The target is a DUF1801 domain-containing protein from Pseudomonadota.

Target sequence: MMQMREILFQAANETPGVGNITECLKWGEPSYLPEKSGVGTTVRLAWKQKQPGRVSVFLHCQTNLVERIRGIYPDVFSFEGNRQLSVPVGAPLPEEELQHCFSMALTYHLRKKTG

Starting minibinder sequence: GYHLSPEEKEEMYELIQPGVKEIKKHGSVILNPKKEDGTVVAQQEVRSAEEVIDFIIKNFPKLNGGDPKSIDQLENFMFERVDYHLPNQ

Folding the sequences together gives this model.
Amino acid sequence: MMQMREILFQAANETPGVGNITECLKWGEPSYLPEKSGVGTTVRLAWKQKQPGRVSVFLHCQTNLVERIRGIYPDVFSFEGNRQLSVPVGAPLPEEELQHCFSMALTYHLRKKTG
Amino acid sequence: GYHLSPEEKEEMYELIQPGVKEIKKHGSVILNPKKEDGTVVAQQEVRSAEEVIDFIIKNFPKLNGGDPKSIDQLENFMFERVDYHLPNQ
């Protein structure tokens, strides 16, 4: 049912260097991280009751990824703080933009090493 | 130490509900904090939502070199570095 998870795994498969993804629940919310160390940073998905009709993507607050994504895609996502972006679930998801955002997070450390 | 506003406490309380449900069912859970390298350090058995939140607040500076600068850092620590388990697992 949830297209967001499928978009994340597609981004992982299509992005060189990511490899296998560890999927687990952290305090009841699905979290995704490359299995190999030193490649990426955690992506967490959340469906909050206080934000019905939206799915949220949480990124590590010290990576500046949300700030970068806000600069690249100012009109695509809703942003809250420095670690959350969200999209409505009742409309087609912005798949290409989401794949790019997931690719950035999943290769965060790998991309920093190569410049 | 770091002090949560009433709104921040409510947010933390909501986030820890999966652990609180286990506490209500089984009496307690074991919290497992991790260092940045993934090494599990001192475990602690907790028996209430307040004990979970107190544990997270108290252990953040011990494992991160100082108090959190925001609720976002505290939440990130909780999700990335603190697991919970049943006492006999």

Every structure here is computed, and every statement about binding is a prediction drawn from those models rather than a measurement.

## Mutant 1: positions 61, 63 and 79

We begin with three substitutions in the binder: P to K at position 61, L to E at position 63, and F to Y at position 79. The first two sit in helix 2 and make no stable contact with the target. F79, in helix 3, lies against the target's K26, W27, E29 and R44.

With these substitutions, predicted binding is essentially untouched, and the parent sequence stays. Y79 keeps the packing and adds hydrogen bonds to target E29 and K48, but binder E75 loses its salt bridge to target R83, and binder N76 lets go of target H60. The gains and losses may simply cancel.

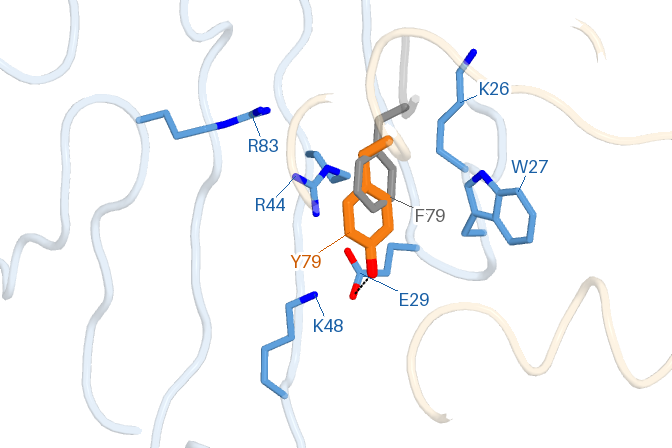
F to Y at position 79, with the old side chain in gray, the new one in orange, and target K26, W27, E29, R44, K48 and R83 in blue. The close-ups each come from a single predicted structure, whose polar contacts are dashed; the text goes by what most predictions agree on, which may be fewer bonds.

## Mutant 2: positions 18, 72 and 76

This mutant combines P to I at position 18, D to N at position 72, and N to Q at position 76. P18, in helix 1, rests on target W27. In helix 3, D72 leans on target R83, while N76 hydrogen-bonds to target H60 and packs against H60 and C61.

This sequence is predicted to bind much more loosely and is dropped. It finds no reliable docking position. Removing a charge beside an arginine, lengthening residue 76 or replacing the proline could each be responsible.

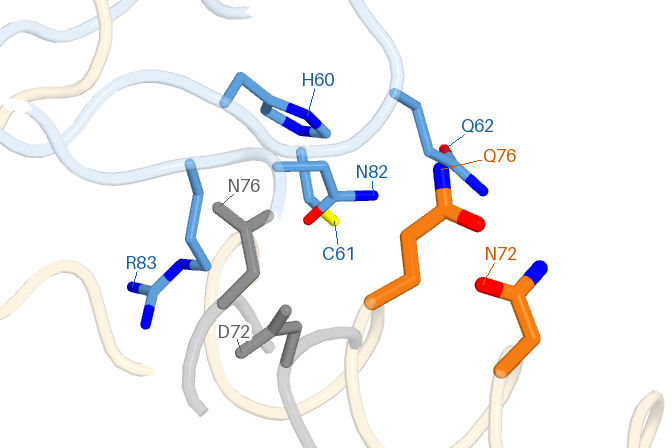
D to N at position 72 and N to Q at position 76, laid onto the earlier design's pose, with target H60, C61, Q62, N82 and R83.

## Mutant 3: position 76

Here the only substitution is N to D at position 76, the residue that meets target H60 and C61.

It is strongly favorable for predicted binding, and this mutant becomes the parent sequence. D76 still packs on H60, but now hydrogen-bonds to the backbone of C61 and forms a salt bridge with target R83. Binder D72 also settles against C61. Aspartate has nearly the shape of asparagine, so it probably fits the same space while giving the arginine a complementary charge.

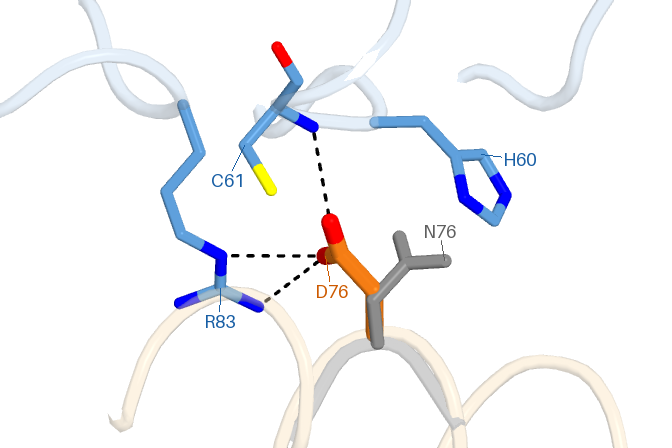
N to D at position 76, with target H60, C61 and R83.

## Mutant 4: position 73

Next comes Q to E at position 73, also in helix 3. Q73 only grazes target C61 and Q62.

With this substitution, binding is expected to be comparable, so we keep the parent sequence. E73 is just as peripheral, and its charge apparently finds no partner.

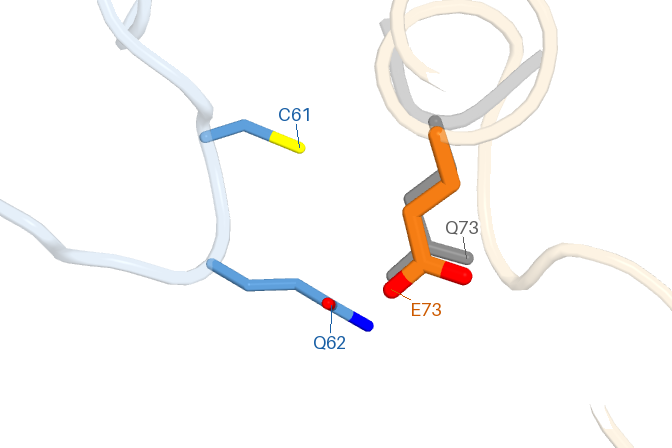
Q to E at position 73, with target C61 and Q62.

## Mutant 5: position 32

We now try N to D at position 32, a residue in strand 1 with no lasting target contact.

I read the prediction as a non-event for binding, and the substitution is not kept. D32 does not engage the target either. The same chemical swap mattered at position 76, presumably because an arginine was within reach there.

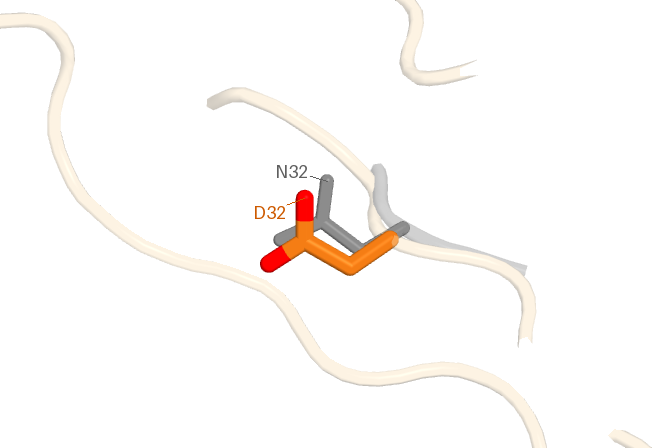
N to D at position 32, with no target residue close enough to draw.

## Mutant 6: positions 64, 79 and 80

The substitutions are N to Q at position 64, F to Y at position 79, and E to D at position 80. N64, in helix 2, is clear of the target. F79 occupies its patch around target W27, and E80 hydrogen-bonds to target T42 and packs on H60.

Together they would probably leave binding unaffected, and the parent sequence stands. D80 preserves the glutamate's contacts, so the shorter acid seems sufficient. Y79 hydrogen-bonds to target E29, and binder E14, Q73 and E75 pick up packing on target K50, Q62 and R83, respectively, without a net benefit.

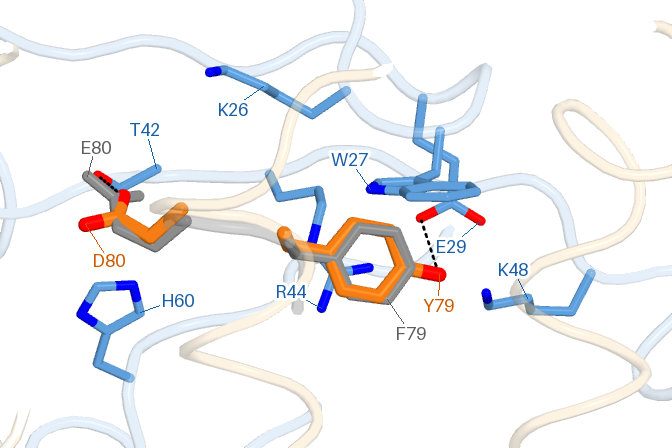
F to Y at position 79 and E to D at position 80, with target K26, W27, E29, T42, R44, K48 and H60.

## Mutant 7: positions 75 and 78

Both substitutions fall in helix 3: E to D at position 75 and M to I at position 78. E75 forms a salt bridge with target R83. M78 packs on target W27 and makes a backbone hydrogen bond to it.

The mutant is modelled as binding far more loosely and is set aside. Locally it looks sound: D75 pairs with target R44 and R83, and I78 retains the W27 contacts. Elsewhere, binder E11 reaches R83 and D76 hydrogen-bonds to target H60, but D76 loses its salt bridge to R83 and binder V52 leaves W27. The shorter acid or the branched isoleucine may shift how the helix sits.

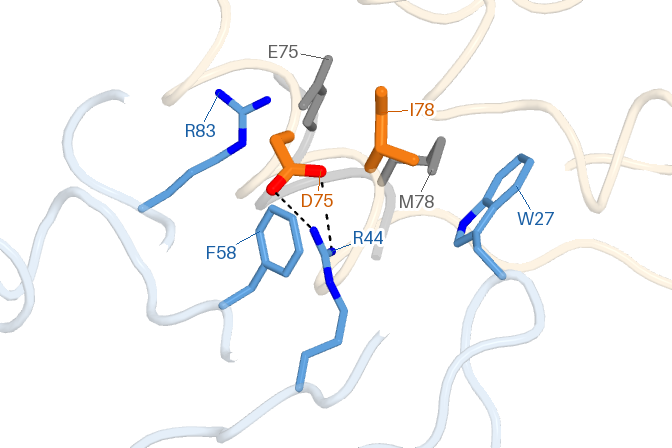
E to D at position 75 and M to I at position 78, with target W27, R44, F58 and R83.

## Mutant 8: position 31

This mutant carries L to V at position 31, in strand 1. L31 makes only glancing contact with target W27.

The substitution is very unfavorable for predicted binding and is discarded. No dependable complex emerges. So light a contact hardly explains this, and I suspect the leucine helps support the binder's own surface around the tryptophan.

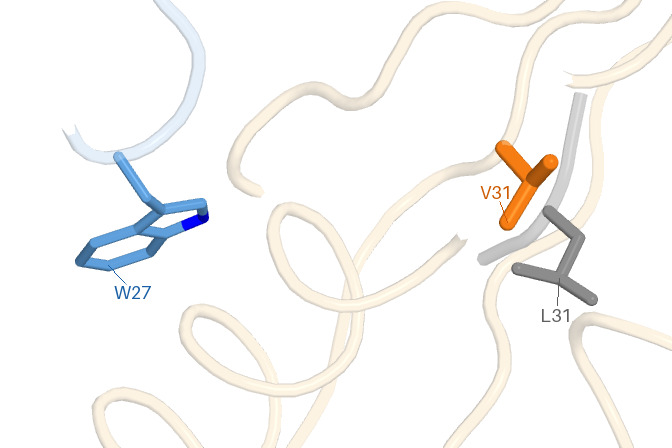
L to V at position 31, with target W27.

## Mutant 9: positions 31 and 34

Now L to V at position 31 is paired with K to Q at position 34. L31 brushes target W27, while K34, in the same strand, puts a positive charge near the target's K26.

With both, binding is likely to be poorer than for the parent sequence, which remains in place. Neither V31 nor Q34 holds a target contact. The loss is milder than with the valine alone, perhaps because the glutamine relieves repulsion between the lysines, though it has not been tested by itself.

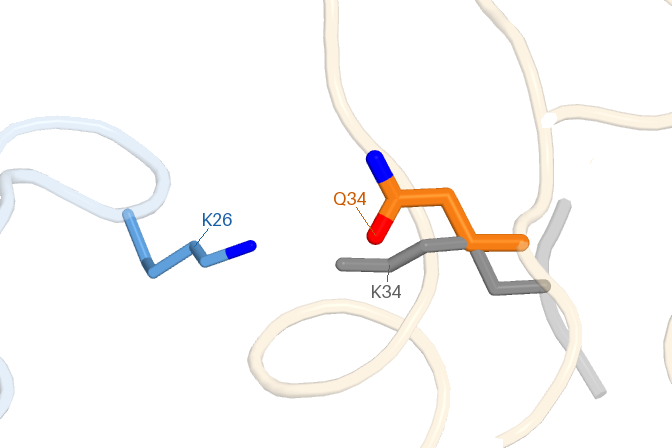
K to Q at position 34, with target K26.

## Mutant 10: positions 79 and 84

We combine F to Y at position 79 with Y to M at position 84. Both original rings pack against target W27, F79 from helix 3 and Y84 from strand 3.

As I read the models, this is a large loss for binding, and it goes no further. Y79 again hydrogen-bonds to target E29, and M84 still touches W27, but binder D83 loses its salt bridge to target K26. Since Y79 was tolerated in earlier combinations, suspicion falls on the methionine, which may be a poor stand-in for a rigid ring beside the tryptophan.

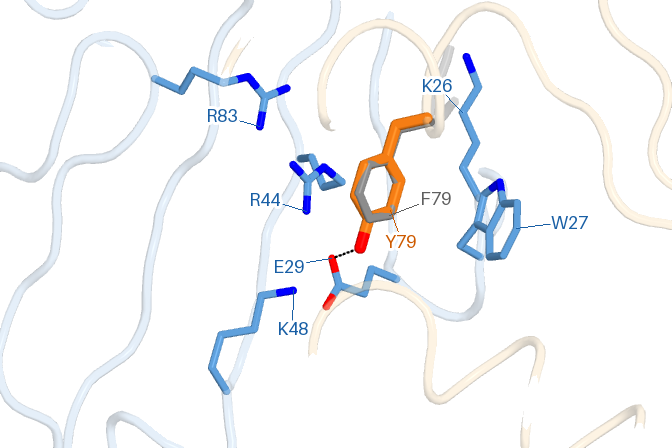
F to Y at position 79, with target K26, W27, E29, R44, K48 and R83.

## Mutant 11: positions 16 and 76

The substitutions here are I to R at position 16 and D to E at position 76. I16, in helix 1, packs on target W27, and D76 engages target H60, the C61 backbone and R83.

These changes would probably compromise binding severely, so the parent sequence is retained. R16 scarcely reaches W27. E76 hydrogen-bonds to H60 but gives up C61 and R83, which suggests that the right charge on a longer side chain is not enough. New links from binder D72 to the target N82 backbone and from E75 to target R44 do not compensate. Either substitution could account for the loss.

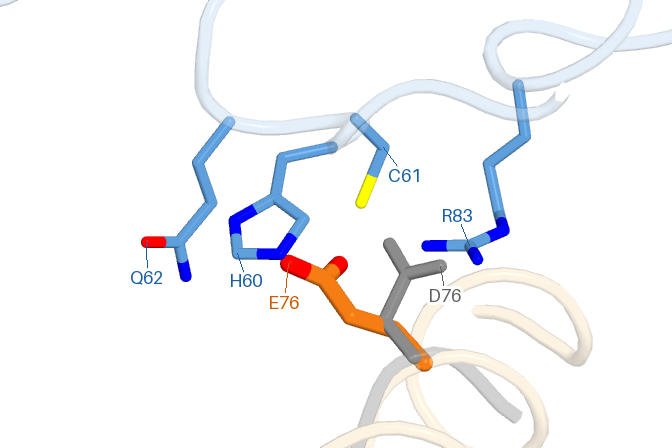
D to E at position 76, with target H60, C61, Q62 and R83.

## Mutant 12: position 76

This time D to H at position 76 is made alone, replacing the acid that links target H60, C61 and R83.

The resulting sequence is predicted to bind much less tightly and is not adopted. H76 hydrogen-bonds to H60 and packs on H60 and C61, much as the original asparagine did. It lacks the aspartate's salt bridge and its bond to the C61 backbone, the likely cause, even though binder E11 now pairs with R83.

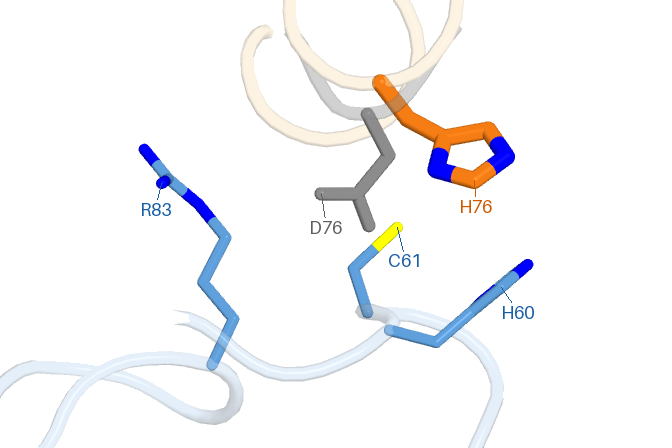
D to H at position 76, with target H60, C61 and R83.

## Mutant 13: position 76

The same aspartate, beside target H60, C61 and R83, now undergoes D to F at position 76.

This is unfavorable for predicted binding, and D76 stays. F76 packs on H60 and C61 but can offer neither a side-chain hydrogen bond nor a charge. The contacts do not explain why it costs less than histidine.

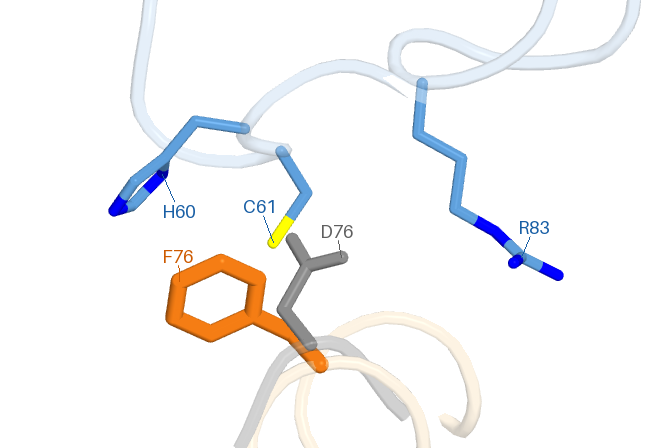
D to F at position 76, with target H60, C61 and R83.

## Mutant 14: positions 15, 31 and 78

This mutant has L to K at position 15, L to F at position 31, and M to S at position 78. L15, in helix 1, skims target W27 and K48. L31 also skims W27, while M78 packs against it and bonds to it through the backbone.

Binding is expected to be far poorer, and none of these is kept. The model cannot place the binder with confidence. All three alter the tryptophan's hydrophobic surroundings, and K15 might also repel K48, but their effects cannot be separated.

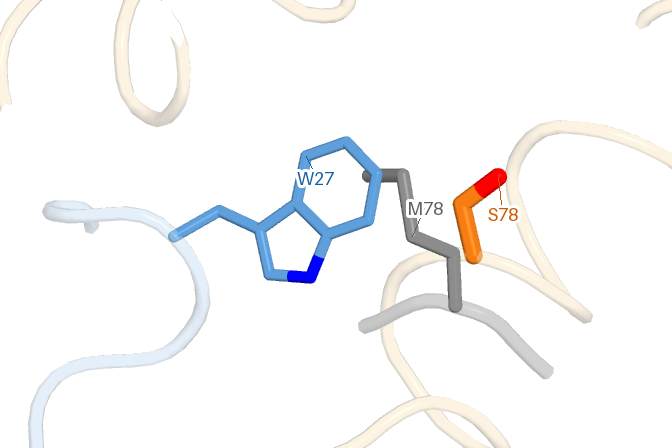
M to S at position 78, with target W27.

## Mutant 15: positions 15 and 79

Here L to N at position 15 accompanies F to Y at position 79. L15 lies at the fringe of target W27 and K48, and F79 packs on target K26, W27, E29 and R44.

To my eye the prediction is a clear gain for binding, and this becomes the parent sequence. N15 and Y79 both hydrogen-bond to K48, and the tyrosine keeps its packing except against K26. Y79 brought no net gain in earlier combinations, so the benefit may come from N15 or from the two holding the lysine together.

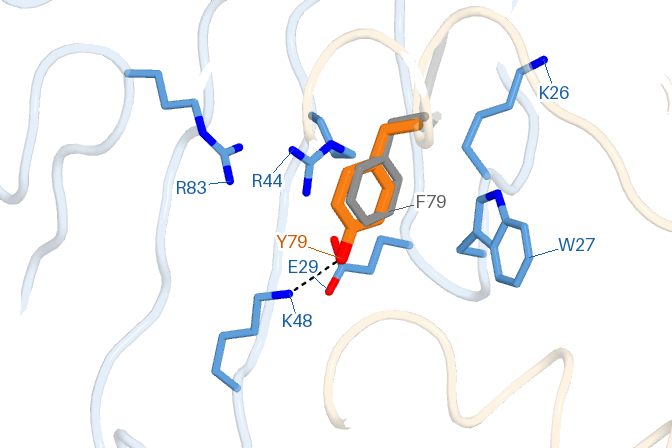
F to Y at position 79, with target K26, W27, E29, R44, K48 and R83.

## Mutant 16: positions 13, 33 and 73

The substitutions are Y to L at position 13, P to A at position 33, and Q to E at position 73. Y13, in helix 1, and P33, in strand 1, have no persistent target contact, and Q73 grazes target C61 and Q62.

Together they would probably improve binding, and all three are carried forward. None makes a new contact itself. Elsewhere, binder E11 pairs with target R83, Y79 hydrogen-bonds to target E29, and E80 packs on target H60, while binder D83 loses its salt bridge to target K26. E73 was neutral alone in an earlier parent sequence, so L13 or A33 may adjust the binder's fold, although the contacts cannot establish that.

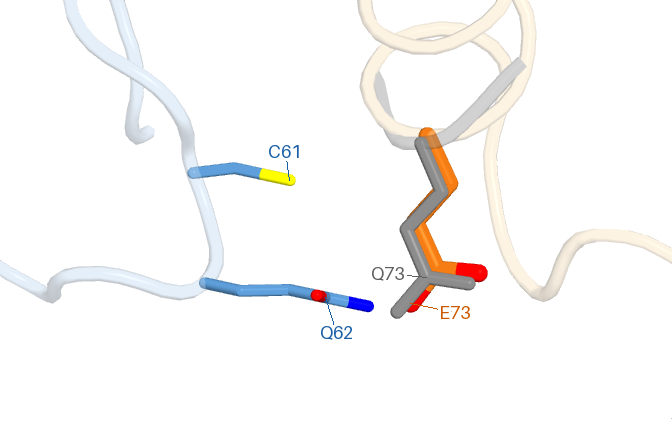
Q to E at position 73, with target C61 and Q62.

## What the target asks of a binder

Mutant 16 is the best design overall, with a confidently modelled interface and predicted binding far better than at the start. It carries L13, N15, A33, E73, D76 and Y79.

Final sequence: GYHLSPEEKEEMLENIQPGVKEIKKHGSVILNAKKEDGTVVAQQEVRSAEEVIDFIIKNFPKLNGGDPKSIDELEDFMYERVDYHLPNQ

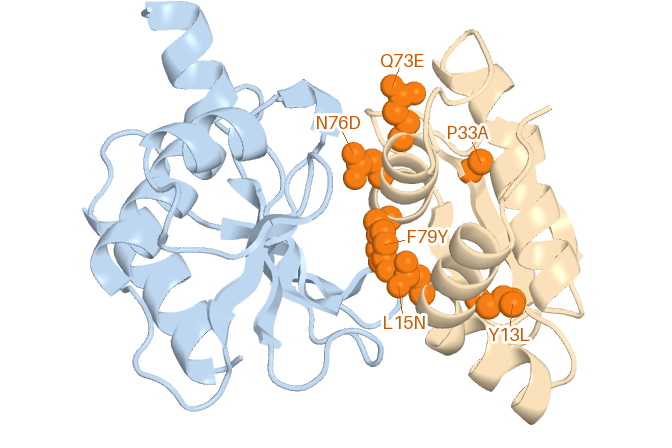
The whole final complex, with the target in pale blue, the binder in pale orange, and side chains that differ from the start as orange spheres.

The predictions favor a hydrophobic and aromatic cradle for target W27, built from binder I16, P18, V52, M78, Y79 and Y84 and secured by backbone hydrogen bonds from M78 and V82. They also favor keeping L31, despite its light contact.

Around target R83 they favor acids: binder E11, D72, E75 and above all D76, whose short side chain also reaches target H60 and the C61 backbone. At binder position 80, either acid appears able to hydrogen-bond to target T42. Target K48 seems best served by neutral hydrogen-bonding partners, here N15 and Y79 together.

The models argue against rings or longer side chains at position 76, valine at position 31, and disturbing the cradle, although most cradle substitutions were tried only in combination. Added charge with no partner nearby, as at positions 32 and 73, is predicted to do little by itself.